# Editing an antibody against a helix-turn-helix protein

The target is a helix-turn-helix DNA binding domain protein from an unclassified Squashvirus, or possibly one domain of it: MSMRSEIRAALTNSEPMTTDEIVIEVHRIGTPWKATSIRQEVGRMRSAGIITNLDRHPKYGNVEHQPCRYELAS

The starting binder is an antibody Fv: VH: EVQLVESGGGLVQPGGSLRLSCAASGFTDSINYDHWVRQAPGKGLEWVASIVDQLDIRSYADSVKGRFTISADTSKNTAYLQMNSLRAEDTAVYYCARTPIRGASPGERYSFQYWGQGTLVTVSS VL: DIQMTQSPSSLSASVGDRVTITCRASQSIRNALAWYQQKPGSAPSLLIYSASNLQSGVPSRFSGSRSGTDFTLTISSLQPEDFATYYCQQTGGNLPFTFGQGTKVEIK

This is the structural model for those sequences.
């Protein structure tokens, strides 16, 4: 499976995840991608609109010091 | 036949430092989620910090952020907790615990499946 | 942070009794709850993961269940080795991994 398809699989069957949780889940399903590569691919998937960052808080703006949570875009 | 053994506890004055170790043996998994949990005398369990060093993942309870540092040496199968600026409220038995990542069912990978015996840290004048 | 509220704080029971311990989460954690047993002078040990799954080697007299944010640990027929303190823990991916305050089960 591709790294992107494994990230999709992680997000399909769970509540929204942080990047660290995505890295753990991808490693649980058996492909030992480098953690930095998984983090970069999450960034690419967000930029491509494949996943949505849920941590834009209307009241507090950017939450730069808290982990972003992601889900698959509809 | 798996085992976790903590060491490095002791008596220290407020403001002092200690380094705890958690040596793992008998585990066959290459990637594990290692945790520190503490229990003040006569009190309940409190999660302190967790690490997956191979994945560059570290997390801390708010009560210890900036004072405690979790680290690991995967070649020795050992996790560490560096405790600085110690306070009386840090007095506790410190347990290490482990969650194997690979081979676990989805629900198991967040439960603390293996525990060490604990090491006592006393912060007192 | 997710608060985990256990009740009762302690209970007295006899060998053979049915024992029920409850844990309430302050918000939804779905099935992400573990139960631990701790005897004096010993580390905790995992009894139940994912709310209702028995850990390997745990006797079948232990069971867990969920209704919404309320979770229950049941010991169907208490044995002498079951006198201990029991903790719930949320494991649902919202840090911190919060524990309940514990329930001490004592001999009546």
């Amino acid at each position: 499976m591709s790294m992107r398809s494994e990230i999709r699989a992680a997000l399909t069957n769970s509540e929204p995840m942080t990047t660290d949780e995505i890295v753990i889940e991808v490693h649980r399903i058996g492909t030992p991608w480098k953690a930095t590569s998984i983090r970069q691919e999450v960034g690419r998937m967000r930029s491509a609109g494949i996943i949505t960052n849920l941590d834009r808080h209307p009241k507090y703006g950017n939450v730069e010091h808290q982990p972003c949570r992601y889900e698959l875009a509809s | 036949e798996v085992q976790l053994v903590e060491s490095g506890g002791g008596l220290v004055q407020p403001g002092g430092s200690l380094r705890l170790s958690c040596a793992a043996s008998g585990f066959t998994d290459s990637i594990n989620y290692d945790h520190w949990v503490r229990q003040a005398p006569g009190k309940g369990l409190e999660w302190v910090a967790s690490i997956v060093d191979q994945l560059d993942i570290r997390s801390y309870a708010d009560s210890v952020k900036g004072r405690f540092t979790i680290s690991a040496d995967t070649s020795k199968n050992t996790a560490y907790l560096q405790m600085n600026s110690l306070r009386a409220e840090d007095t506790a038995v410190y347990y290490c615990a482990r969650t194997p990542i690979r081979g676990a069912s989805p629900g198991e990978r967040y439960s603390f499946q293996y525990w060490g015996q604990g090491t006592l840290v006393t912060v007192s004048s | 942070d997710i608060q985990m509220t256990q009740s009762p704080s302690s209970l007295s029971a006899s060998v053979g009794d049915r024992v029920t311990i409850t844990c309430r989460a302050s918000q939804s954690i779905r099935n992400a709850l573990a139960w631990y047993q701790q005897k004096p002078g010993s580390a905790p040990s995992l009894l139940i993961y994912s709310a209702s799954n028995l850990q390997s080697g745990v006797p079948s007299r232990f069971s867990g269940s969920r209704s919404g944010t309320d979770f229950t640990l049941t010991i169907s027929s208490l044995q002498p080795e079951d006198f201990a303190t029991y903790y719930c823990q949320q494991t649902g991916g919202n840090l911190p991994f919060t524990f309940g305050q514990g329930t001490k089960v004592e001999i009546k």

The site centres on the target helix containing Asp20 to Arg28. Val23, Ile24 and His27 offer a packing surface, edged by acidic Asp20, Glu21 and Glu25 and basic Arg28. Ala35 and Arg39 lie in another helical stretch, and Glu15, Gly30 and Arg69 in loops.

Binder residues always carry VH or VL, and all others are the target's. Numbering is sequential along each chain. Each variant is compared with the template, the best design so far, and its edits are kept only if it does better. Every structure and binding verdict here comes from prediction, and none has been measured.

## The rim around His27, Arg39 and Arg69

Q: VH Ile31 in CDR-H1 rests on His27, and VH Ser105 in CDR-H3 grazes Arg28. Does editing VH Ile31 to Lys and VH Ser105 to Asp sacrifice binding strength?

A: Yes, predicted strength is sacrificed. The model settles on no clear binding position. Lysine may cover the histidine ring less well, but either edit could be responsible.

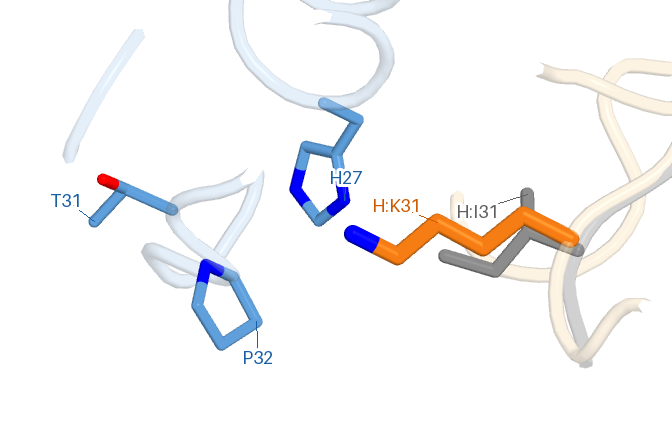
VH Ile31 to Lys is overlaid on the template's pose near His27 and Pro32, with the old side chain gray, the new one orange and target residues blue. Only one of the repeated predictions is pictured each time, with dashes for its possible hydrogen bonds; some don't hold up in repeat predictions, and the text doesn't count them.

Q: The backbones of VH Asp56 in CDR-H2 and VL Gly93 in CDR-L3 hydrogen-bond to Arg39 and Arg69, respectively. With VH Asp56 to Arg and VL Gly93 to Leu, is binding tighter or looser?

A: Looser, the model predicts, with the docking uncertain. The new arginine may repel Arg39, or leucine may strain a turn suited to glycine.

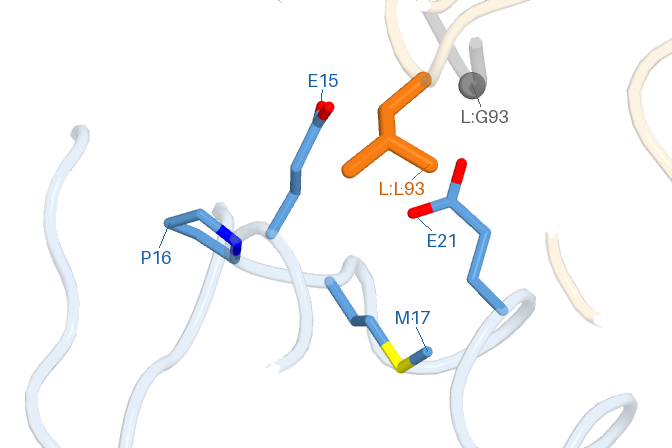
VL Gly93 to Leu is shown with Glu15, Met17 and Glu21.

Q: In CDR-H3, VH Arg102 hydrogen-bonds to the backbone of His27 and Gly30, while VH Ala104 brushes Arg28. Does VH Arg102 to Glu with VH Ala104 to Pro help or hurt?

A: It hurts badly in the prediction, and no reliable complex emerges. Glutamate cannot donate hydrogen bonds to backbone carbonyls, which may matter here, and proline could also distort the loop.

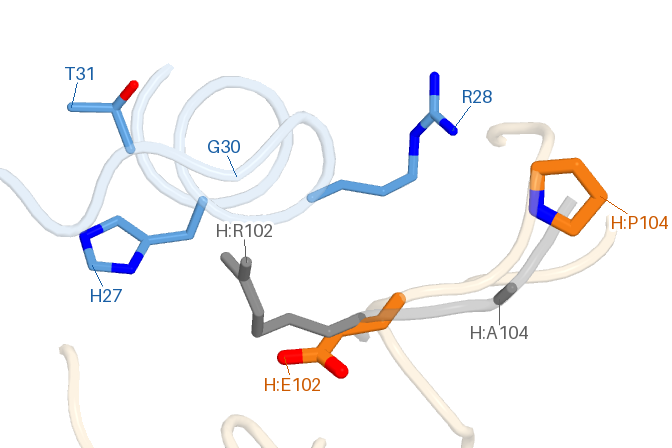
VH Arg102 to Glu and VH Ala104 to Pro are overlaid on the template's pose near His27, Arg28 and Gly30.

Q: VL Thr91 in CDR-L3 has no lasting target contact. Is VL Thr91 to Asn a gain or a loss?

A: Seemingly a loss in computed binding. The variant's placement is unclear, and the contacts offer no explanation.

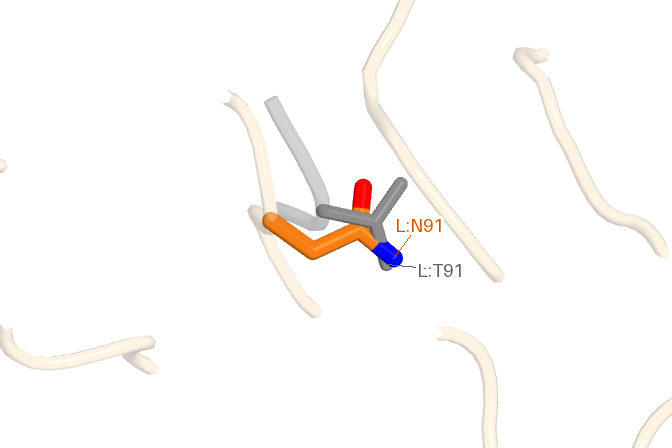
VL Thr91 to Asn is overlaid on the template's pose, with no target residue close enough to draw.

## The loops around Ile24

Q: VH Tyr33 in CDR-H1 lies against Ile24, and VH Arg109 in CDR-H3 forms a salt bridge with Glu25, close to Arg28. Would I regret ordering VH Tyr33 to Phe with VH Arg109 to Gly?

A: Probably; predicted binding gets worse, with no dependable pose. Losing the salt bridge may outweigh any relief from Arg28's like charge, though the missing tyrosine hydroxyl could also count.

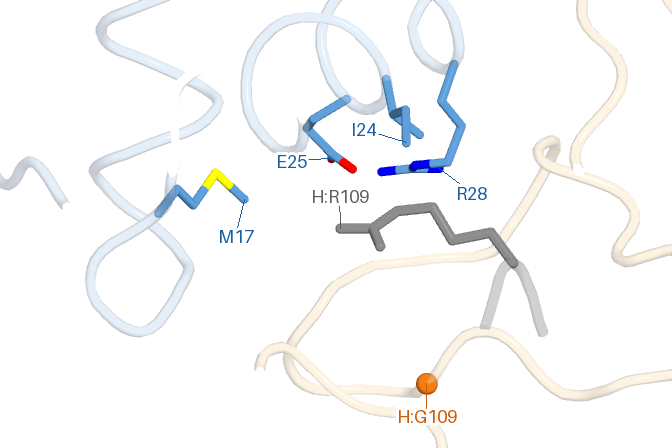
VH Arg109 to Gly is overlaid on the template's pose near Ile24, Glu25 and Arg28.

Q: VH Tyr110 in CDR-H3 just reaches Glu21. Does VH Tyr110 to His favour or disfavour binding?

A: It disfavours modelled binding and leaves the docking unresolved. Such a faint contact explains little; perhaps the larger ring supports the loop.

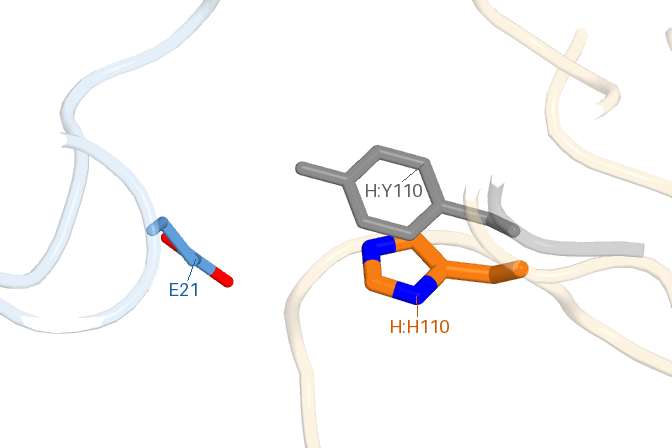
VH Tyr110 to His is overlaid on the template's pose beside Glu21.

Q: VH Ile57 in CDR-H2 sits against Asp20, Val23 and Ile24, and VH Ile101 in CDR-H3 against Ile24 and Arg28. Does VH Ile57 to Met with VH Ile101 to Leu sacrifice strength?

A: Yes, strength is predicted to fall, and the complex is poorly defined. Both replacements remain hydrophobic, so isoleucine's branched shape may matter at one or both positions.

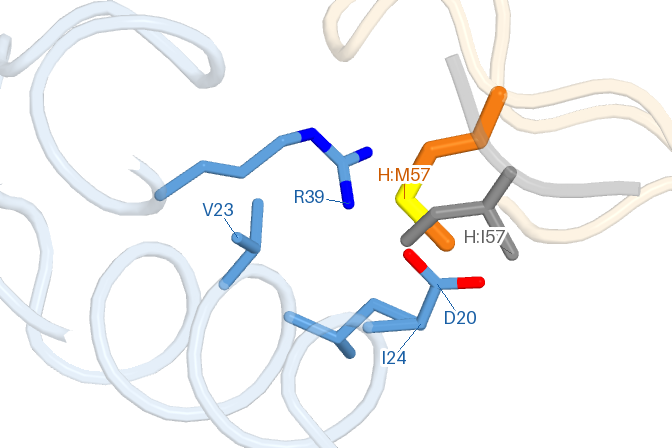
VH Ile57 to Met is shown with Asp20, Val23 and Ile24.

Q: VL Pro96 in CDR-L3 makes no consistent target contact. Does the VL Pro96 to Arg variant bind more tightly or more loosely?

A: More tightly, by prediction, so it becomes the template. The arginine makes no consistent contact either, but neighbouring VL Leu95 now nestles against Asp20, Glu21 and Ile24. Meanwhile, VH Ile57 loses its contact with Val23, and VL Asn94 its hydrogen bond to Arg69. Replacing the rigid proline plausibly lets the loop bring its leucine onto the helix.

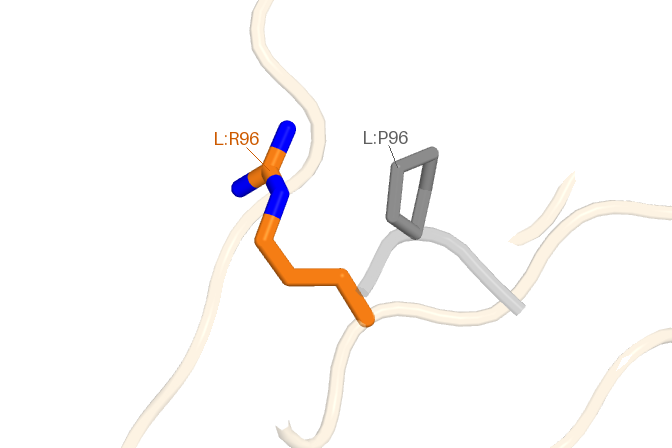
VL Pro96 to Arg is shown, with no target residue near enough to draw.

Q: VH Ile31 touches His27, and VL Leu95 covers Asp20, Glu21 and Ile24. Does VH Ile31 to Thr with VL Leu95 to Phe help or hurt?

A: It hurts predicted binding greatly, leaving no trustworthy pose. The phenyl ring may be too bulky, or threonine may offer His27 too little nonpolar surface.

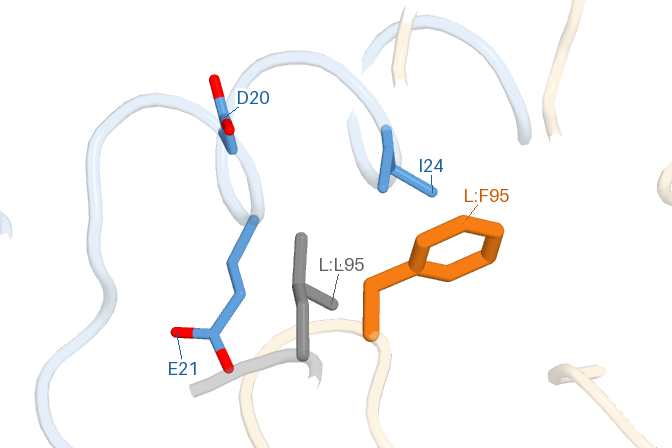
VL Leu95 to Phe is shown with Asp20, Glu21 and Ile24.

## The charged edges at Arg28 and Glu15

Q: The backbone of VH Ala104 now hydrogen-bonds to Arg28, while VH Arg109 pairs with Glu25 and leans on Arg28. Is VH Ala104 to Asp with VH Arg109 to Pro a gain or a loss?

A: Seemingly a large loss in the model, which cannot place the binder reliably. Proline removes the salt-bridging group and may bend the loop, though the aspartate's share is unknown.

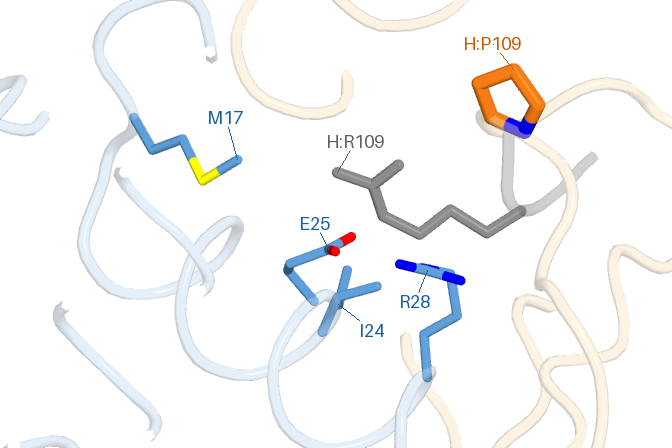
VH Arg109 to Pro is overlaid on the template's pose near Glu25 and Arg28.

Q: VH Gly103 in CDR-H3 skims Arg28. Would I regret ordering VH Gly103 to Asp?

A: Probably; binding is expected to worsen. The aspartate finds no steady partner, and VH Pro106 loses its packing against Arg28, although VH Ile57 regains Val23. The loop shape that glycine allows may be worth more than an opposite charge near Arg28.

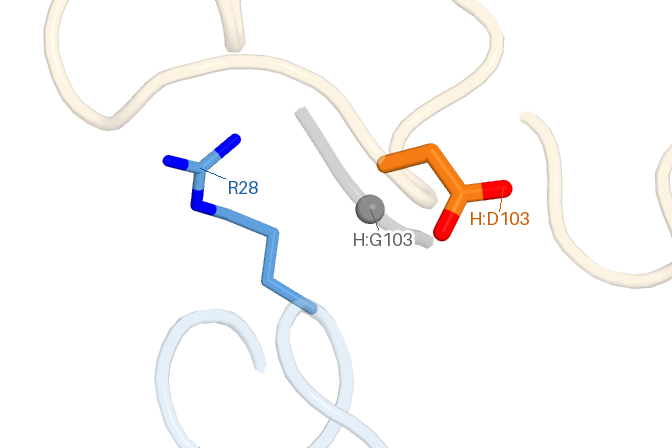
VH Gly103 to Asp is shown beside Arg28.

Q: VL Arg30 in CDR-L1 lies against Glu15 and forms a salt bridge with it, while VL Asn94 rests on Thr18. Does VL Arg30 to Tyr with VL Asn94 to Ser favour or disfavour binding?

A: It favours predicted binding, and both edits enter the template. Tyrosine keeps the packing and hydrogen-bonds to Glu15, while serine only brushes Thr18 and Glu21. An exposed salt bridge may be replaceable by a ring with a hydrogen-bond donor, but neither edit can take the credit alone.

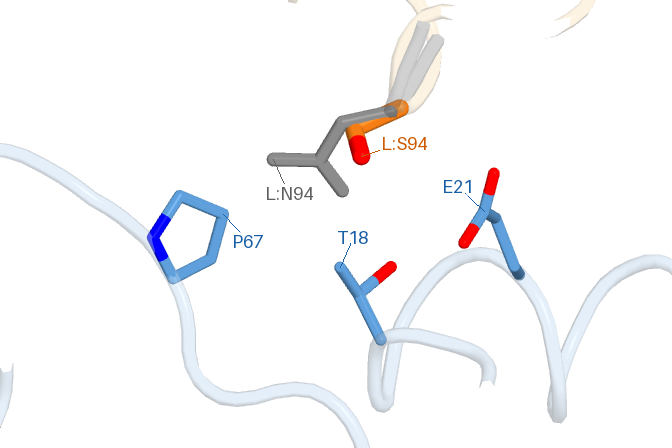
VL Asn94 to Ser is shown with Thr18, Glu21 and Pro67.

## VH along the central helix

Q: VH Ile57 contacts Asp20, Val23 and Ile24, and VH Tyr110 now lies against Ile24. Does VH Ile57 to Tyr with VH Tyr110 to Gly sacrifice strength?

A: Yes, a great deal of predicted strength, and no firm pose remains. One edit may crowd the helix while the other uncovers Ile24.

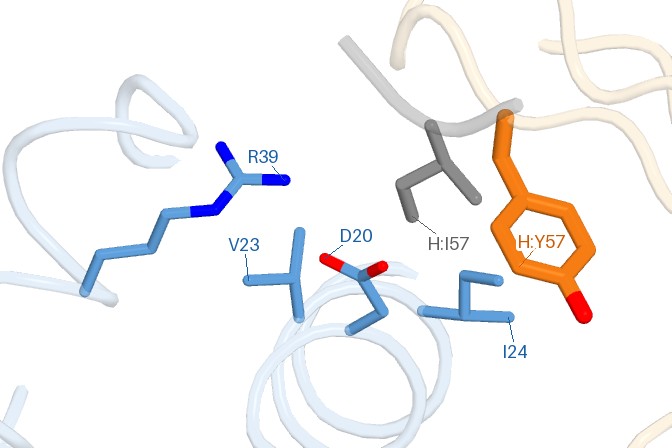
VH Ile57 to Tyr is shown with Asp20, Val23 and Ile24.

Q: VH Asp56 bonds to Arg39 through its backbone, and VH Arg102 only grazes His27, Arg28 and Gly30 in this template. With VH Asp56 to Leu and VH Arg102 to Ile, is binding tighter or looser?

A: Much looser, as modelled. Leucine scarcely reaches Arg39 and the backbone bond is gone, while isoleucine skims His27 and Arg28. These polar edges probably suit hydrophobic replacements poorly.

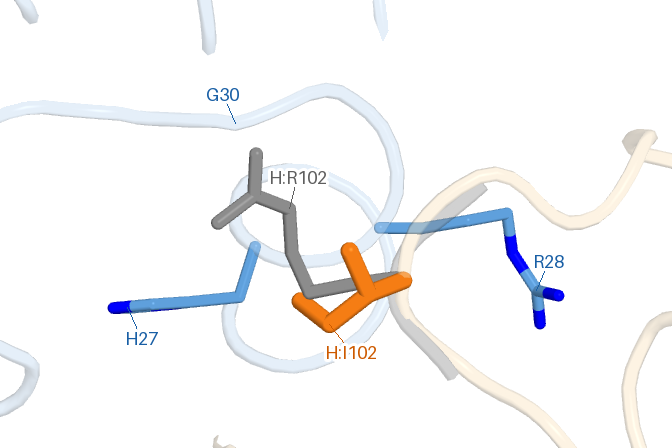
VH Arg102 to Ile is shown with His27, Arg28 and Gly30.

Q: VH Ile101 presses against Arg28, which VH Ser105 lightly touches. Does VH Ile101 to Phe with VH Ser105 to Lys help or hurt?

A: It hurts computed binding. Phenylalanine contacts Ile24, His27 and Arg28, and both its backbone and that of VH Pro100 bond to Arg28. However, VH Ala104 and VH Pro106 lose their hold on Arg28, and lysine finds no partner. The new contacts may come at the cost of a better loop arrangement.

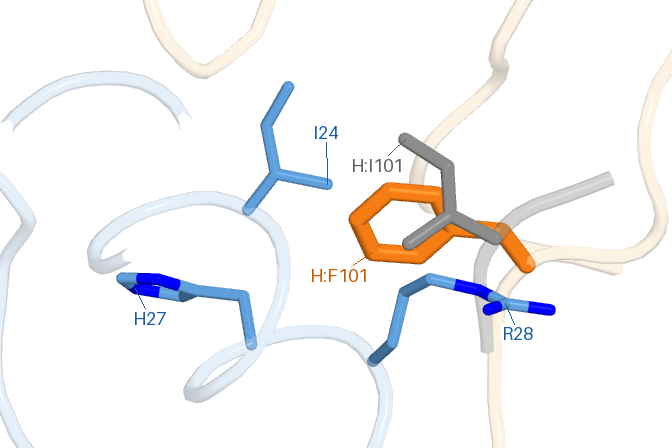
VH Ile101 to Phe is shown with Ile24, His27 and Arg28.

Q: In CDR-H3, VH Ser105 grazes Arg28, and VH Glu108 has no stable target contact. Is VH Ser105 to Pro with VH Glu108 to Leu a gain or a loss?

A: Seemingly a gain in predicted binding, so both edits join the template. Proline still only grazes Arg28 and leucine makes no stable contact, so direct contacts do not explain it. Proline might stiffen the loop in a useful shape, but the leucine could equally contribute.

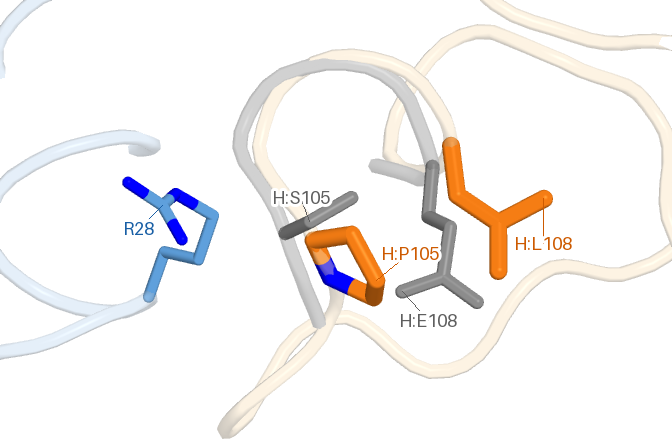
VH Ser105 to Pro and VH Glu108 to Leu are shown with Arg28.

Q: VH Leu55 in CDR-H2 sits among Val23, Ile24, His27 and Ala35, with its backbone bonded to Arg39. Would I regret ordering VH Leu55 to Pro?

A: Probably; predicted binding gets far worse, without a convincing docked structure. Proline likely both underfills this hydrophobic patch and alters the backbone that meets Arg39.

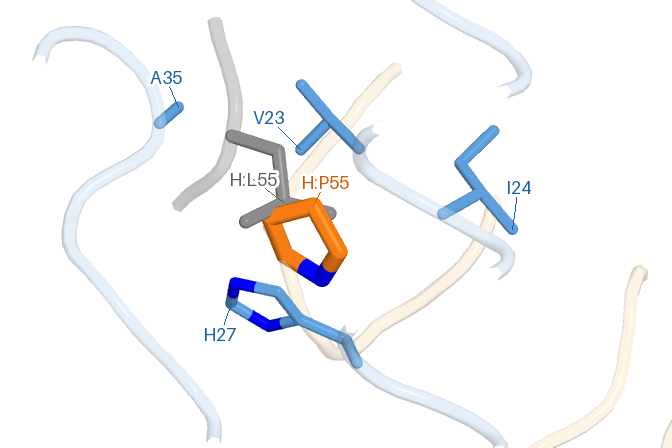
VH Leu55 to Pro is shown with Val23, Ile24, His27 and Ala35.

Q: VH Leu55 occupies that same patch, and VH Arg102 again bonds to the backbone of His27 and Gly30. Does VH Leu55 to Trp with VH Arg102 to His favour or disfavour binding?

A: It strongly disfavours modelled binding. Tryptophan keeps leucine's contacts, but histidine holds nothing steadily. VH Ile101 also loses Ile24 and Arg28, and VH Gly103 loses a backbone bond to Arg28. CDR-H3 may slip without its arginine, or be displaced by the bulky tryptophan.

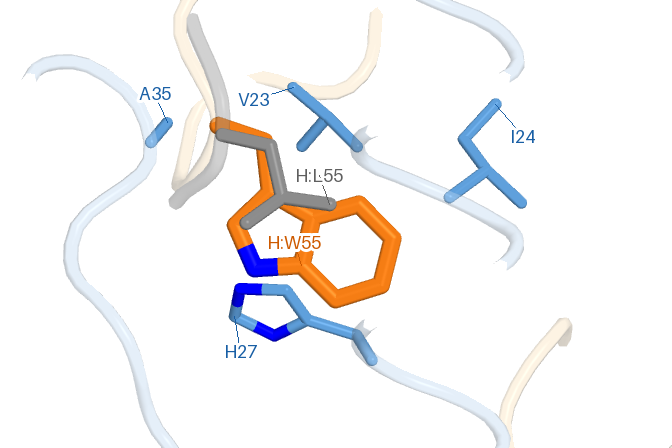
VH Leu55 to Trp is shown with Val23, Ile24, His27 and Ala35.

## The whole interface

The best design carries VL Pro96 to Arg, VL Arg30 to Tyr, VL Asn94 to Ser, VH Ser105 to Pro and VH Glu108 to Leu. It is predicted to bind far better than the start, through a well-defined interface.

Its sequence is: VH: EVQLVESGGGLVQPGGSLRLSCAASGFTDSINYDHWVRQAPGKGLEWVASIVDQLDIRSYADSVKGRFTISADTSKNTAYLQMNSLRAEDTAVYYCARTPIRGAPPGLRYSFQYWGQGTLVTVSS VL: DIQMTQSPSSLSASVGDRVTITCRASQSIYNALAWYQQKPGSAPSLLIYSASNLQSGVPSRFSGSRSGTDFTLTISSLQPEDFATYYCQQTGGSLRFTFGQGTKVEIK

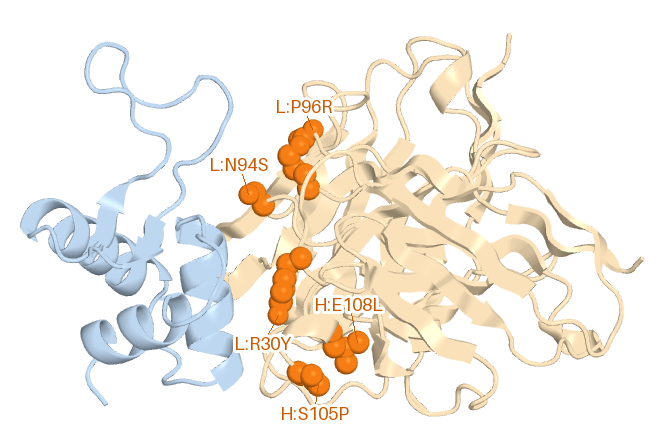
The final complex shows the target in pale blue and the binder in pale orange, with side chains that differ from the start as orange spheres.

The predictions favour medium-sized aliphatic side chains along the target's central helix: VH Leu55, VH Ile57, VH Ile31, VH Ile101 and VL Leu95, with the rings of VH Tyr33 and VH Tyr110 against Ile24. At the edges they favour polar partners: VH Arg109 for Glu25, VH Arg102 for the backbone of His27 and Gly30, CDR-H2 backbone for Arg39, and CDR-H3 backbone for Arg28. Many of these preferences rest on paired edits, so they are tentative for any one position.

The predicted gains come from edits beside this core, possibly by adjusting loop shape. The predictions argue against proline at VH Leu55, aspartate at VH Gly103, bulky rings in place of the core's aliphatic residues, and removing either of those two CDR-H3 arginines.